The binder covered a patch on a DUF72 domain-containing protein from Chitinophaga where exposed aromatic rings lay among polar and positively charged side chains.

Target sequence: MDFGRVKPEQLAEIDFKLPSEPIFNAGALKGHPVAQPKIWIGASNWGSKEWVGPVYPRGTKEADYMEQFTKQFGCFELNATHYKIYDHATIRKWAARAAGTSFQFCPKLPQTISHFSQLRQTRDLTNAFIDSIAAFEEHLGPVFMQLSERFSPGRMDELLQYLENFPKIVPFYLELRHPGWFEQLQTWEQLISELKKMEVGLVITDTAGRRDCAHMHLTTPRTFVRFVGNNGHPTDYERTEDWTNRIRYWISKGLESVHLFMHMHDNQQIPQIARHIGMALERQCGIPVIKPTIKDEPRQLSLL

Starting binder, a 65-residue minibinder: MRKKTIKEKVKAIKIIIEFLEELLKFLEKLENGEIKELKSEEDKQDAADQSVNQAKLFIKAMLSG

Co-folded model of the target and the binder:
């Protein structure tokens, strides 16, 4: 079962309310808007058959989903890089699908580094990964490292040593999954203080079964959000209102960018929710947001 | 390189066992087609090969100290 997934009948018991604004965040934001804040909306799958017609042109073949995705979304959470380090030829082919756009690929660190090591003796693997993704050139977005659920706070020194030596060629975000990081205030405060010094961002993961991962802390004036919906359940749309309000607030205080990745257990509903929150963010923040265009929109979405 | 004590050898083997359990779970998912991001058989094979090669290097390092 996917991380943080719950049964549909359990959703009514989940309190999806986002935590109150952490006092810590005042240190990561200037206190006033920046000139050109950016909102990037993406997903982690190039689409499905159900997108052809409503989102992609009729007759679009699966081999062309990537190119169509780059016209409809601002970014992509590239999870294939978690499983292997790709050669330059492959990376350049992907980048070419985004030619002429501002589209960003946002690679996940390889599991051979984040899960199958002790973050020890990973310098050669890290250099190989960075060299590989550099072939995205202008289409390279932020990178994130998802740590194993087993990676506990007792290993904080090893984590900090790895992060200190990570090449600073793109924004880098850390995703934590072990509950111990969030359960002890002193542990959390020590970690986020060090991440701020290193300019390492935090991934915020909003999922039903792990509310602690929706920590709402900023260590940089940039953030990376993994929104895990429940296939269009009404709570998904209620949750986007909270996110819209918080992102608007952060922008008013100096947020420079947010990468917001819409996840569903079934990809079918992703374009609708991505469009929904993208329209809300554009309207309420007053900045352009690349978002899907949906032909023959359901009547509910047309009222928004 | 200094000779490891029995206690250090036990710790190293325990770490290797945990690592191999995690790797096995990944390989089983890969075999069962549960890794959706890997579409081609070539990519699946490459991912398996890279993971197994890392296991070789990790075990060698853990046993060397």
């Amino acid at each position: 079962m996917d991380f943080g997934r719950v049964k549909p009948e359990q959703l009514a018991e989940i309190d999806f309310k986002l935590p109150s604004e952490p006092i810590f965040n005042a240190g990561a934001l200037k206190g006033h808007p920046v000139a050109q804040p950016k909102i990037w909306i993406g997903a982690s799958n190039w689409g499905s058959k159900e997108w052809v017609g409503p989102v992609y042109p009729r007759g679009t073949k699966e081999a062309d989903y990537m190119e169509q995705f780059t016209k409809q979304f601002g970014c992509f959470e590239l999870n294939a890089t978690h499983y292997k380090i790709y050669d330059h030829a492959t990376i350049r082919k992907w980048a070419a699908r985004a030619a002429g756009t501002s589209f960003q690929f946002c690679p996940k660190l390889p599991q051979t580094i984040s899960h199958f090591s002790q973050l020890r003796q990973t310098r050669d693997l890290t250099n190989a990964f960075i060299d590989s993704i550099a072939a995205f050139e202008e289409h390279l977005g932020p990178v994130f490292m998802q740590l194993s659920e087993r990676f506990s706070p007792g290993r904080m020194d090893e984590l900090l040593q790895y992060l200190e030596n990570f090449p600073k060629i793109v924004p880098f975000y850390l995703e934590l999954r072990h509950p111990g990081w969030f359960e002890q205030l002193q542990t959390w405060e020590q970690l986020i203080s060090e991440l701020k010094k290193m300019e390492v961002g935090l991934v915020i993961t909003d999922t039903a079964g792990r509310r602690d991962c929706a920590h709402m802390h900023l260590t940089t004036p940039r953030t990376f959000v993994r929104f895990v919906g429940n296939n269009g359940h009404p709570t998904d749309y209620e949750r986007t209102e909270d996110w819209t309000n918080r992102i608007r607030y952060w922008i008013s205080k100096g947020l420079e960018s947010v990468h917001l990745f819409m996840h569903m257990h079934d990809n079918q509903q992703i374009p609708q929710i991505a469009r929904h929150i993208g329209m809300a963010l554009e309207r309420q923040c007053g900045i352009p947001v690349i978002k899907p265009t949906i032909k023959d929109e359901p009547r509910q979405l047309s009222l928004l | 390189m200094r000779k490891k004590t029995i206690k250090e050898k036990v710790k190293a083997i325990k770490i290797i066992i945990e690592f191999l359990e995690e790797l096995l779970k990944f390989l089983e998912k890969l075999e069962n087609g549960e890794i959706k991001e890997l579409k081609s058989e070539e990519d699946k094979q490459d991912a398996a090969d890279q993971s197994v090669n890392q296991a070789k290097l990790f075990i060698k390092a853990m046993l060397s100290g």

The binder's first helix lay against target Phe116 and Tyr83, its connecting loop also covered Tyr83, and its second helix ran from target Lys84 past Thr112 to Gln118. All structures and binding effects described here were computed, and none was measured. A script made substitutions in the template, meaning the best binder so far, and each design was compared with that template.

## Design 1: E18R/L23N/D46N

In the starting binder, Glu18 grazed target Arg150, Leu23 packed against target Phe116, and Asp46 formed a salt bridge with target Lys84. Replacing all three was predicted to weaken binding greatly, and no reliable pose emerged. Possible causes included charge repulsion, a lost hydrophobic contact and a lost salt bridge, but their shares could not be separated.

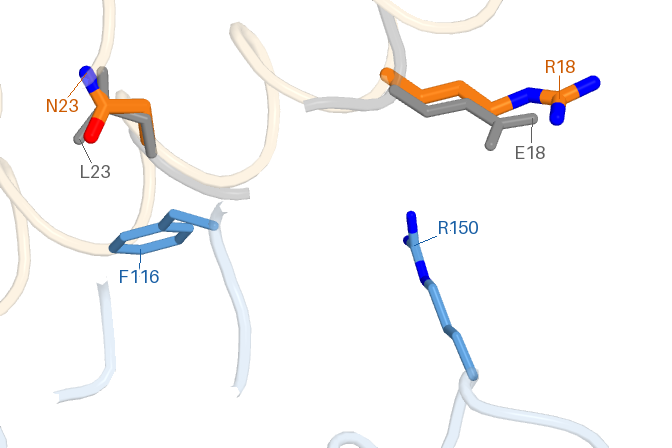
E18R and L23N are overlaid on the earlier pose near target Phe116 and Arg150, with old side chains gray, new ones orange and target residues blue. Each close-up shows one of several predicted models, with close polar atoms joined by dashes; only those that persist from model to model count as bonds in the text.

## Design 2: Q54T

Gln54, on the binder's second helix, rested against target Thr112 and Leu125. With threonine there, the modelled interaction got weaker and the binder's placement became uncertain. The shorter, branched side chain may have lacked the reach to serve this particular template.

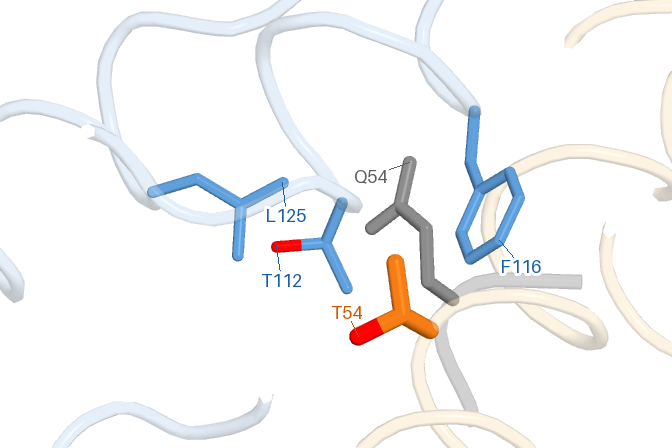
Q54T is shown with target Thr112, Phe116 and Leu125.

## Design 3: L23R

Binder Leu23 was one of the first-helix residues gathered around target Phe116. Arginine in its place was predicted to weaken binding sharply. No dependable pose remained, plausibly because a long, charged side chain was hard to accommodate where leucine had offered a compact nonpolar surface.

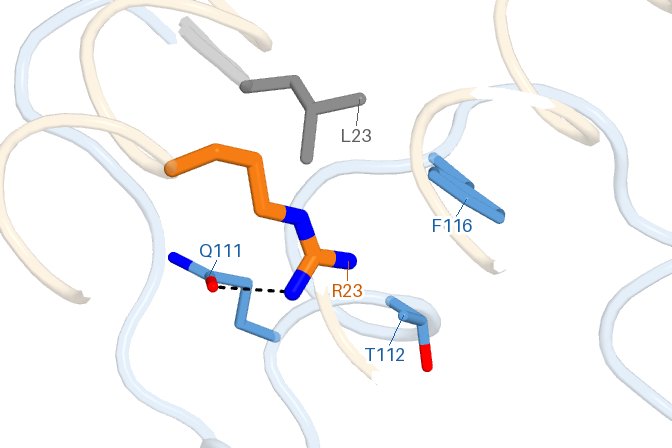
L23R is shown with target Gln111, Thr112 and Phe116.

## Design 4: Q50A

Binder Gln50 lay against target Lys84 and hydrogen-bonded to the backbone of target Ile85. The modelled interaction became much weaker with alanine, leaving the pose unresolved. A methyl group cannot form a hydrogen bond and offers little packing surface, so both roles were probably lost.

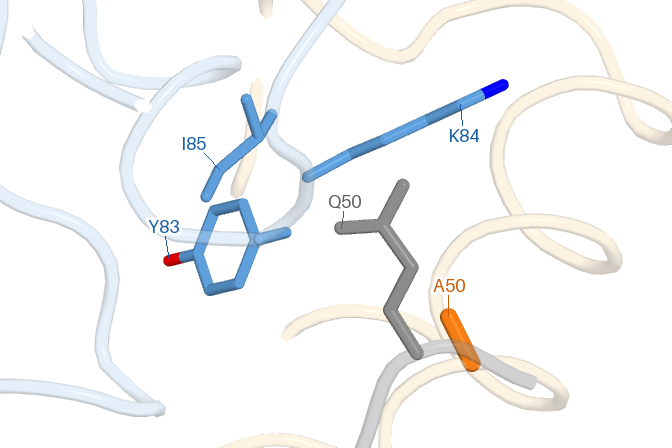
Q50A is shown with target Tyr83, Lys84 and Ile85.

## Design 5: E22S

Despite its charge, binder Glu22 packed on target Phe116. Shortening it to serine brought a large predicted weakening of binding, and the binder could not be placed with confidence. Serine presumably lacked both the carbon stem to cover the ring and the acidic tip to complement nearby target Arg150.

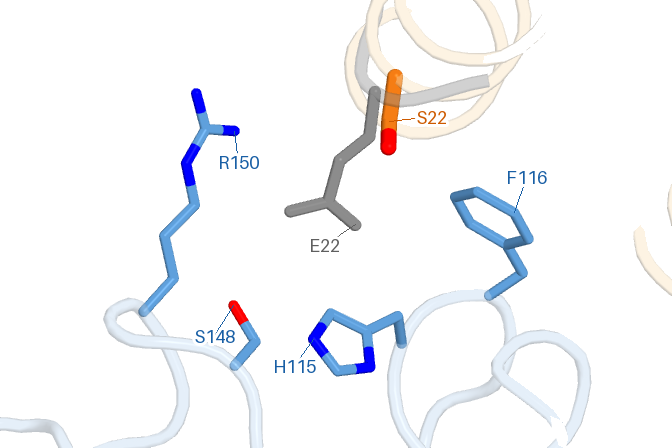
E22S is overlaid on the earlier pose beside target His115, Phe116, Ser148 and Arg150.

## Design 6: L23E

This substitution put an acid in place of binder Leu23, the neighbor of target Phe116. The modelled interaction weakened, though less severely than with arginine, and again no trustworthy pose was found. With both charges disfavored, the position seemed to prefer a nonpolar side chain.

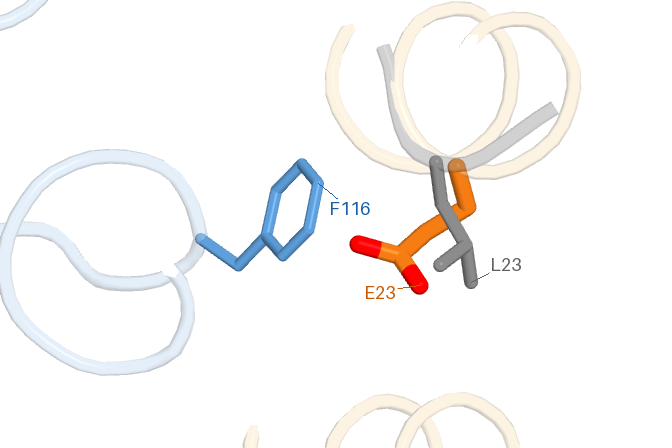
L23E is overlaid on the earlier pose next to target Phe116.

## Design 7: F26L

Phe26, on the binder's first helix, contacted target Tyr83 and Gln111. Leucine was predicted to strengthen binding, and this design became the template.

The pose shifted. Leu26 kept both partners, added target His82 and hydrogen-bonded to Tyr83 through its backbone. Binder Leu30 also reached Tyr83, while binder Glu22 gained hydrogen bonds to target His115 and Ser148. Binder Glu22 and Leu23 both left target Phe116. The smaller side chain apparently let the helix settle differently.

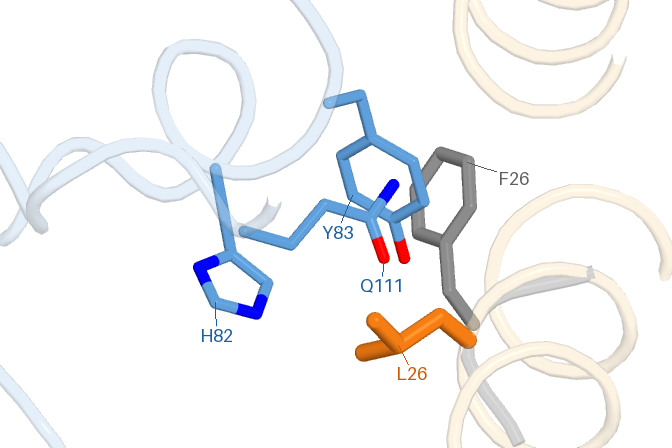
F26L is shown with target His82, Tyr83 and Gln111, the old binder overlaid on the new pose.

## Design 8: Q50N

In the shifted template, binder Gln50 packed on target Lys84 without its earlier hydrogen bond. The modelled interaction got stronger with asparagine, which was carried forward alongside Leu26. Asn50 still touched Lys84 and also bonded to the backbone of target Tyr83. An amide one carbon shorter probably matched the spacing of this pose better.

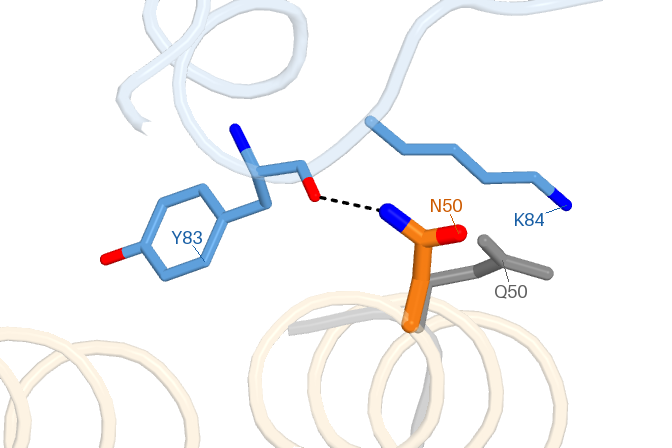
Q50N is shown with target Tyr83 and Lys84.

## Design 9: K36M

Lys36, in the binder's loop, leaned on target Asn45 and Trp46. Methionine left predicted binding essentially unchanged, so the template stayed. Met36 kept both contacts, and binder Glu37 regained one with target Asn79. The long, flexible chain seemed to matter more here than its charge.

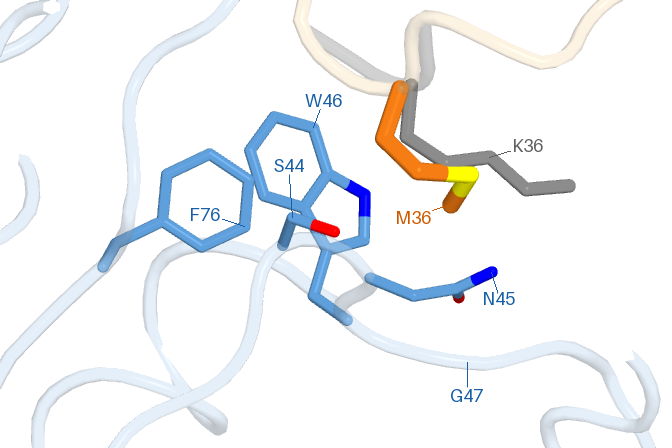
K36M is shown with target Ser44, Asn45, Trp46, Gly47 and Phe76.

## Design 10: L26F

Binder Leu26, which touched target His82, Tyr83 and Gln111, was changed back to phenylalanine, now with Asn50 present. The reversal was predicted to strengthen binding, giving a template that differed from the start only by Q50N.

The pose moved again, and Phe26 spanned target Tyr83, Gln111 and Phe116. Binder Ile15 and Glu18 engaged target Arg120, the latter through a salt bridge, and binder Phe19 reached target Thr112. Binder Glu22 lost its two hydrogen bonds. Since leucine and phenylalanine had each come out ahead once, the preference likely depended on the pose and on binder residue 50.

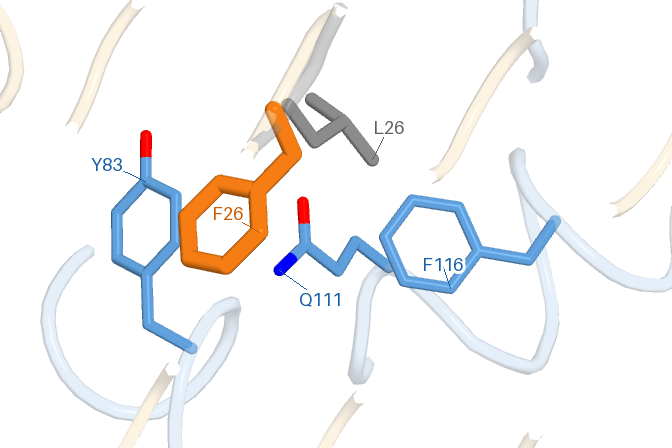
L26F is shown with target Tyr83, Gln111 and Phe116, the old binder overlaid on the new pose.

## Design 11: Q54T

Threonine was tried again at binder position 54, where glutamine now packed only on target Thr112. The modelled interaction grew far weaker. Thr54 retained that contact, but the distant salt bridge between binder Glu18 and target Arg120 disappeared. The local contacts did not explain so large an effect.

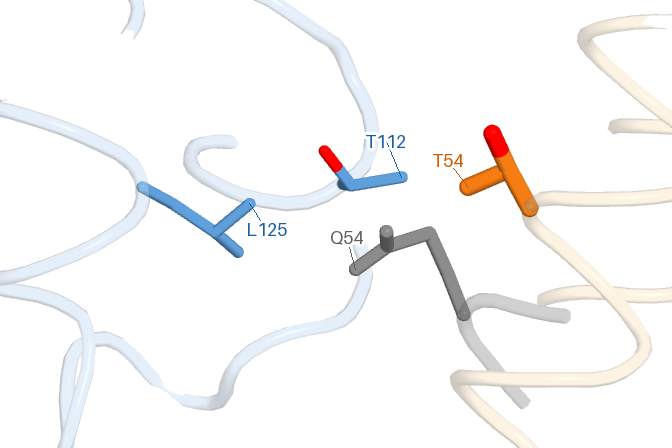
Q54T is shown beside target Thr112 and Leu125.

## Design 12: K29E/D46S/M62I

Binder Lys29 had no lasting target contact, Asp46 paired with target Lys84, and Met62 rested on target Gln121. Together the substitutions were predicted to weaken binding considerably.

Glu29 remained unengaged, Ser46 only brushed Lys84, and Ile62 just reached target Arg120. Binder Asp43 took up a salt bridge with Lys84, but the first helix lost contacts with target Arg120 and Thr112. These scattered losses may have outweighed the gains, though no single substitution could be blamed.

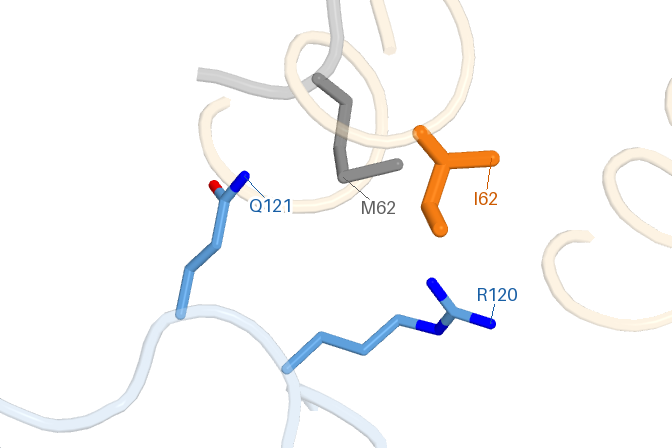
M62I is shown with target Arg120 and Gln121.

## Design 13: E22R/L38G/M62F

Binder Glu22 packed on target His115 and Phe116 and formed a salt bridge with target Arg150. Binder Leu38 covered target Tyr83, and Met62 touched target Gln121. With all three replaced, the modelled interaction was much weaker.

Arg22 contacted target Phe116 and Gln118, bonding to the former's backbone, but both binder Glu22's and Glu21's bridges to Arg150 were gone. Gly38 made no stable contact, while Phe62 kept Gln121. Charge reversal and the uncovering of Tyr83 were both plausible causes.

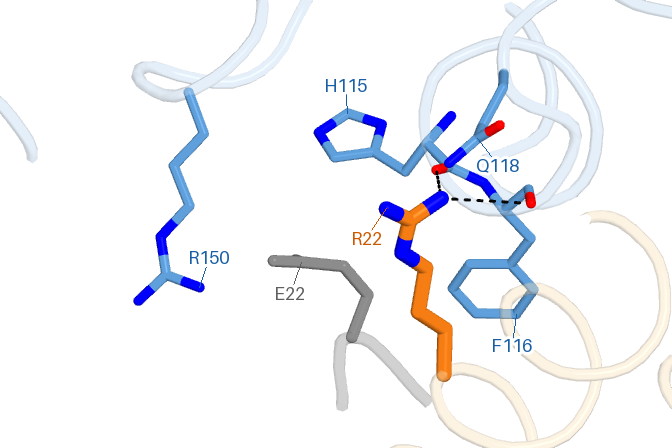
E22R is shown with target His115, Phe116, Gln118 and Arg150.

## Design 14: F19M/E37R/N50S

Binder Phe19 spread across target Thr112, Phe116 and Ser117, and Glu37 across target Asn79, Ala80 and Tyr83. Binder Asn50 by now only skimmed Tyr83. A large weakening of binding was predicted for this combination.

Met19 retained only Phe116, Arg37 retained only Asn79, and Ser50 settled against target Lys84. Thinner packing in two regions probably contributed, although the substitutions were not tested separately.

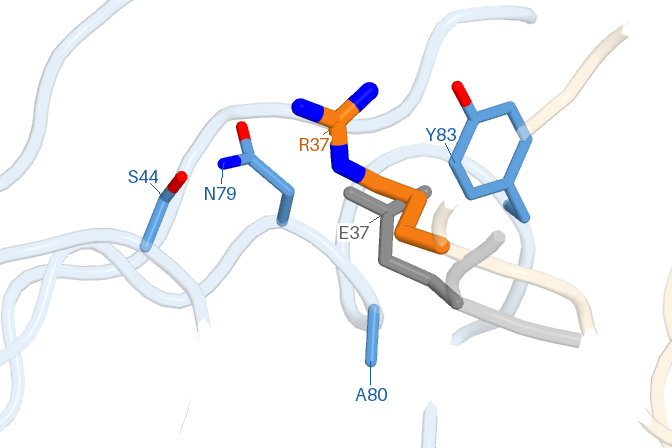
E37R is shown with target Ser44, Asn79, Ala80 and Tyr83.

## Design 15: F26I

The ring of binder Phe26 linked target Tyr83, Gln111 and Phe116. Isoleucine made the modelled interaction far weaker.

Ile26 kept Tyr83 and Gln111 and gained a backbone hydrogen bond to Tyr83, but lost Phe116. As the pose shifted, first-helix contacts with target Arg120 and Thr112 went too. Leucine had made similar contacts and once been favored, so isoleucine's branching next to the backbone, which suits helices less well, may have added to the cost.

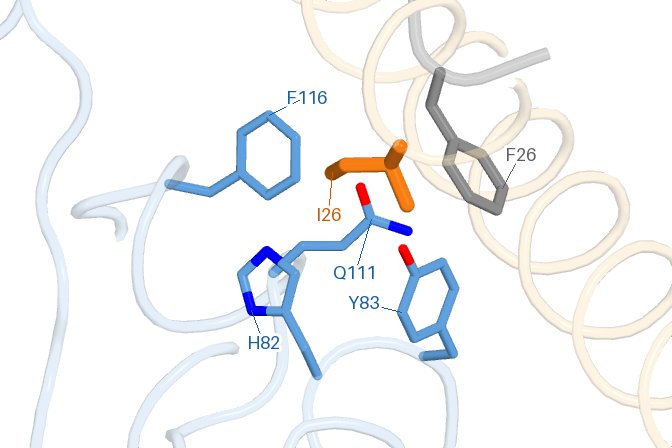
F26I is shown with target His82, Tyr83, Gln111 and Phe116.

## Design 16: A47G

Ala47, in the binder's second helix, made only glancing contact with target Tyr83. Glycine was predicted to weaken binding greatly. That faint contact persisted and binder Asp43 and Asp46 gained contacts with target Lys84, but the first helix lost its hold on target Arg120 and His115. Glycine's flexibility may have destabilized the second helix, with effects across the interface.

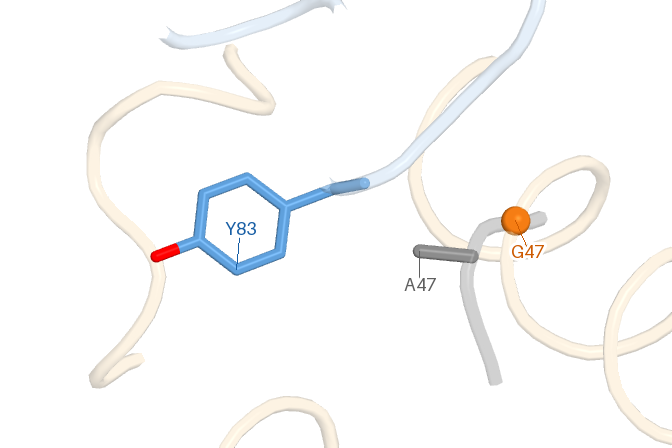
A47G is shown with target Tyr83.

## Design 17: K9L/N50Q/Q54T

Binder Lys9 had no regular partner on the target, Asn50 lightly touched target Tyr83, and Gln54 packed on target Thr112. The modelled interaction got stronger, and all three substitutions were kept.

Leu9 made no steady contact, Thr54 stayed on Thr112, and Gln50 again packed on target Lys84 and bonded to the backbone of target Ile85. Binder Leu38, Asp43 and Asp46 added contacts with Lys84, while the salt bridge from binder Glu18 to target Arg120 was among those lost. Fuller engagement of Lys84 may have helped, but the gain belonged to the combination.

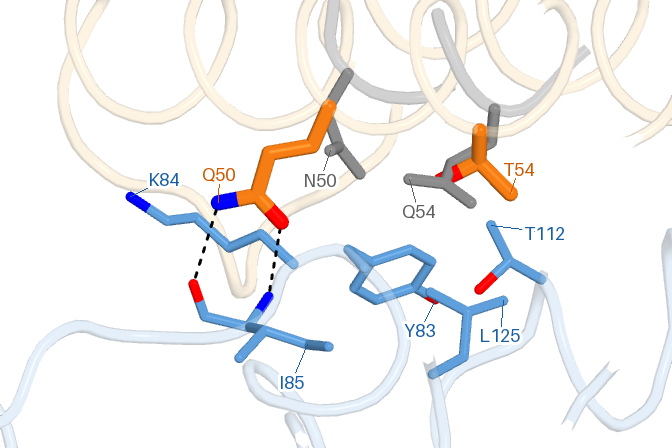
Q54T and N50Q are shown with target Tyr83, Lys84, Ile85, Thr112 and Leu125.

## What the predictions favored

Design 17 was the best overall, with a confidently modelled interface and much stronger predicted binding than the start.

Final binder: MRKKTIKELVKAIKIIIEFLEELLKFLEKLENGEIKELKSEEDKQDAADQSVNTAKLFIKAMLSG

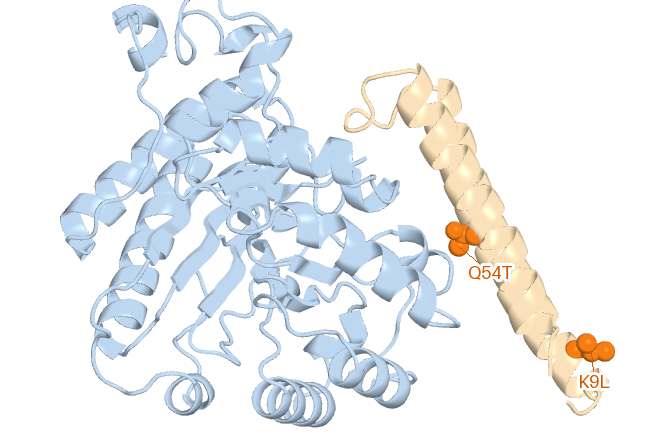
The final complex is shown with the target pale blue, the binder pale orange and side chains that differ from the start as orange spheres.

Only K9L/Q54T separated it from the starting binder. Q54T alone had twice weakened predicted binding, and design 2 differed from the final sequence only in lacking Leu9. That residue therefore seemed to matter alongside Thr54, for reasons the contacts did not reveal.

The predictions favored nonpolar cover for the target's two exposed rings. Binder Phe19 and Leu23 met Phe116, Ile35 and Leu38 met Tyr83, and Phe26 bridged both, with leucine an alternative in a different pose. Binder Ile15 and Phe58 extended the packing to target Arg120.

Around that core, the models favored acids facing the target's positive charges: binder Glu18 and Glu22 at Arg150, and Asp43 and Asp46 at Lys84. Binder position 50 did best with an amide able to reach the target backbone, glutamine or asparagine depending on the pose. The predictions argued against a charge at binder position 23, serine at 22, isoleucine at 26, glycine at 47, alanine at 50, and threonine at 54 as a lone substitution.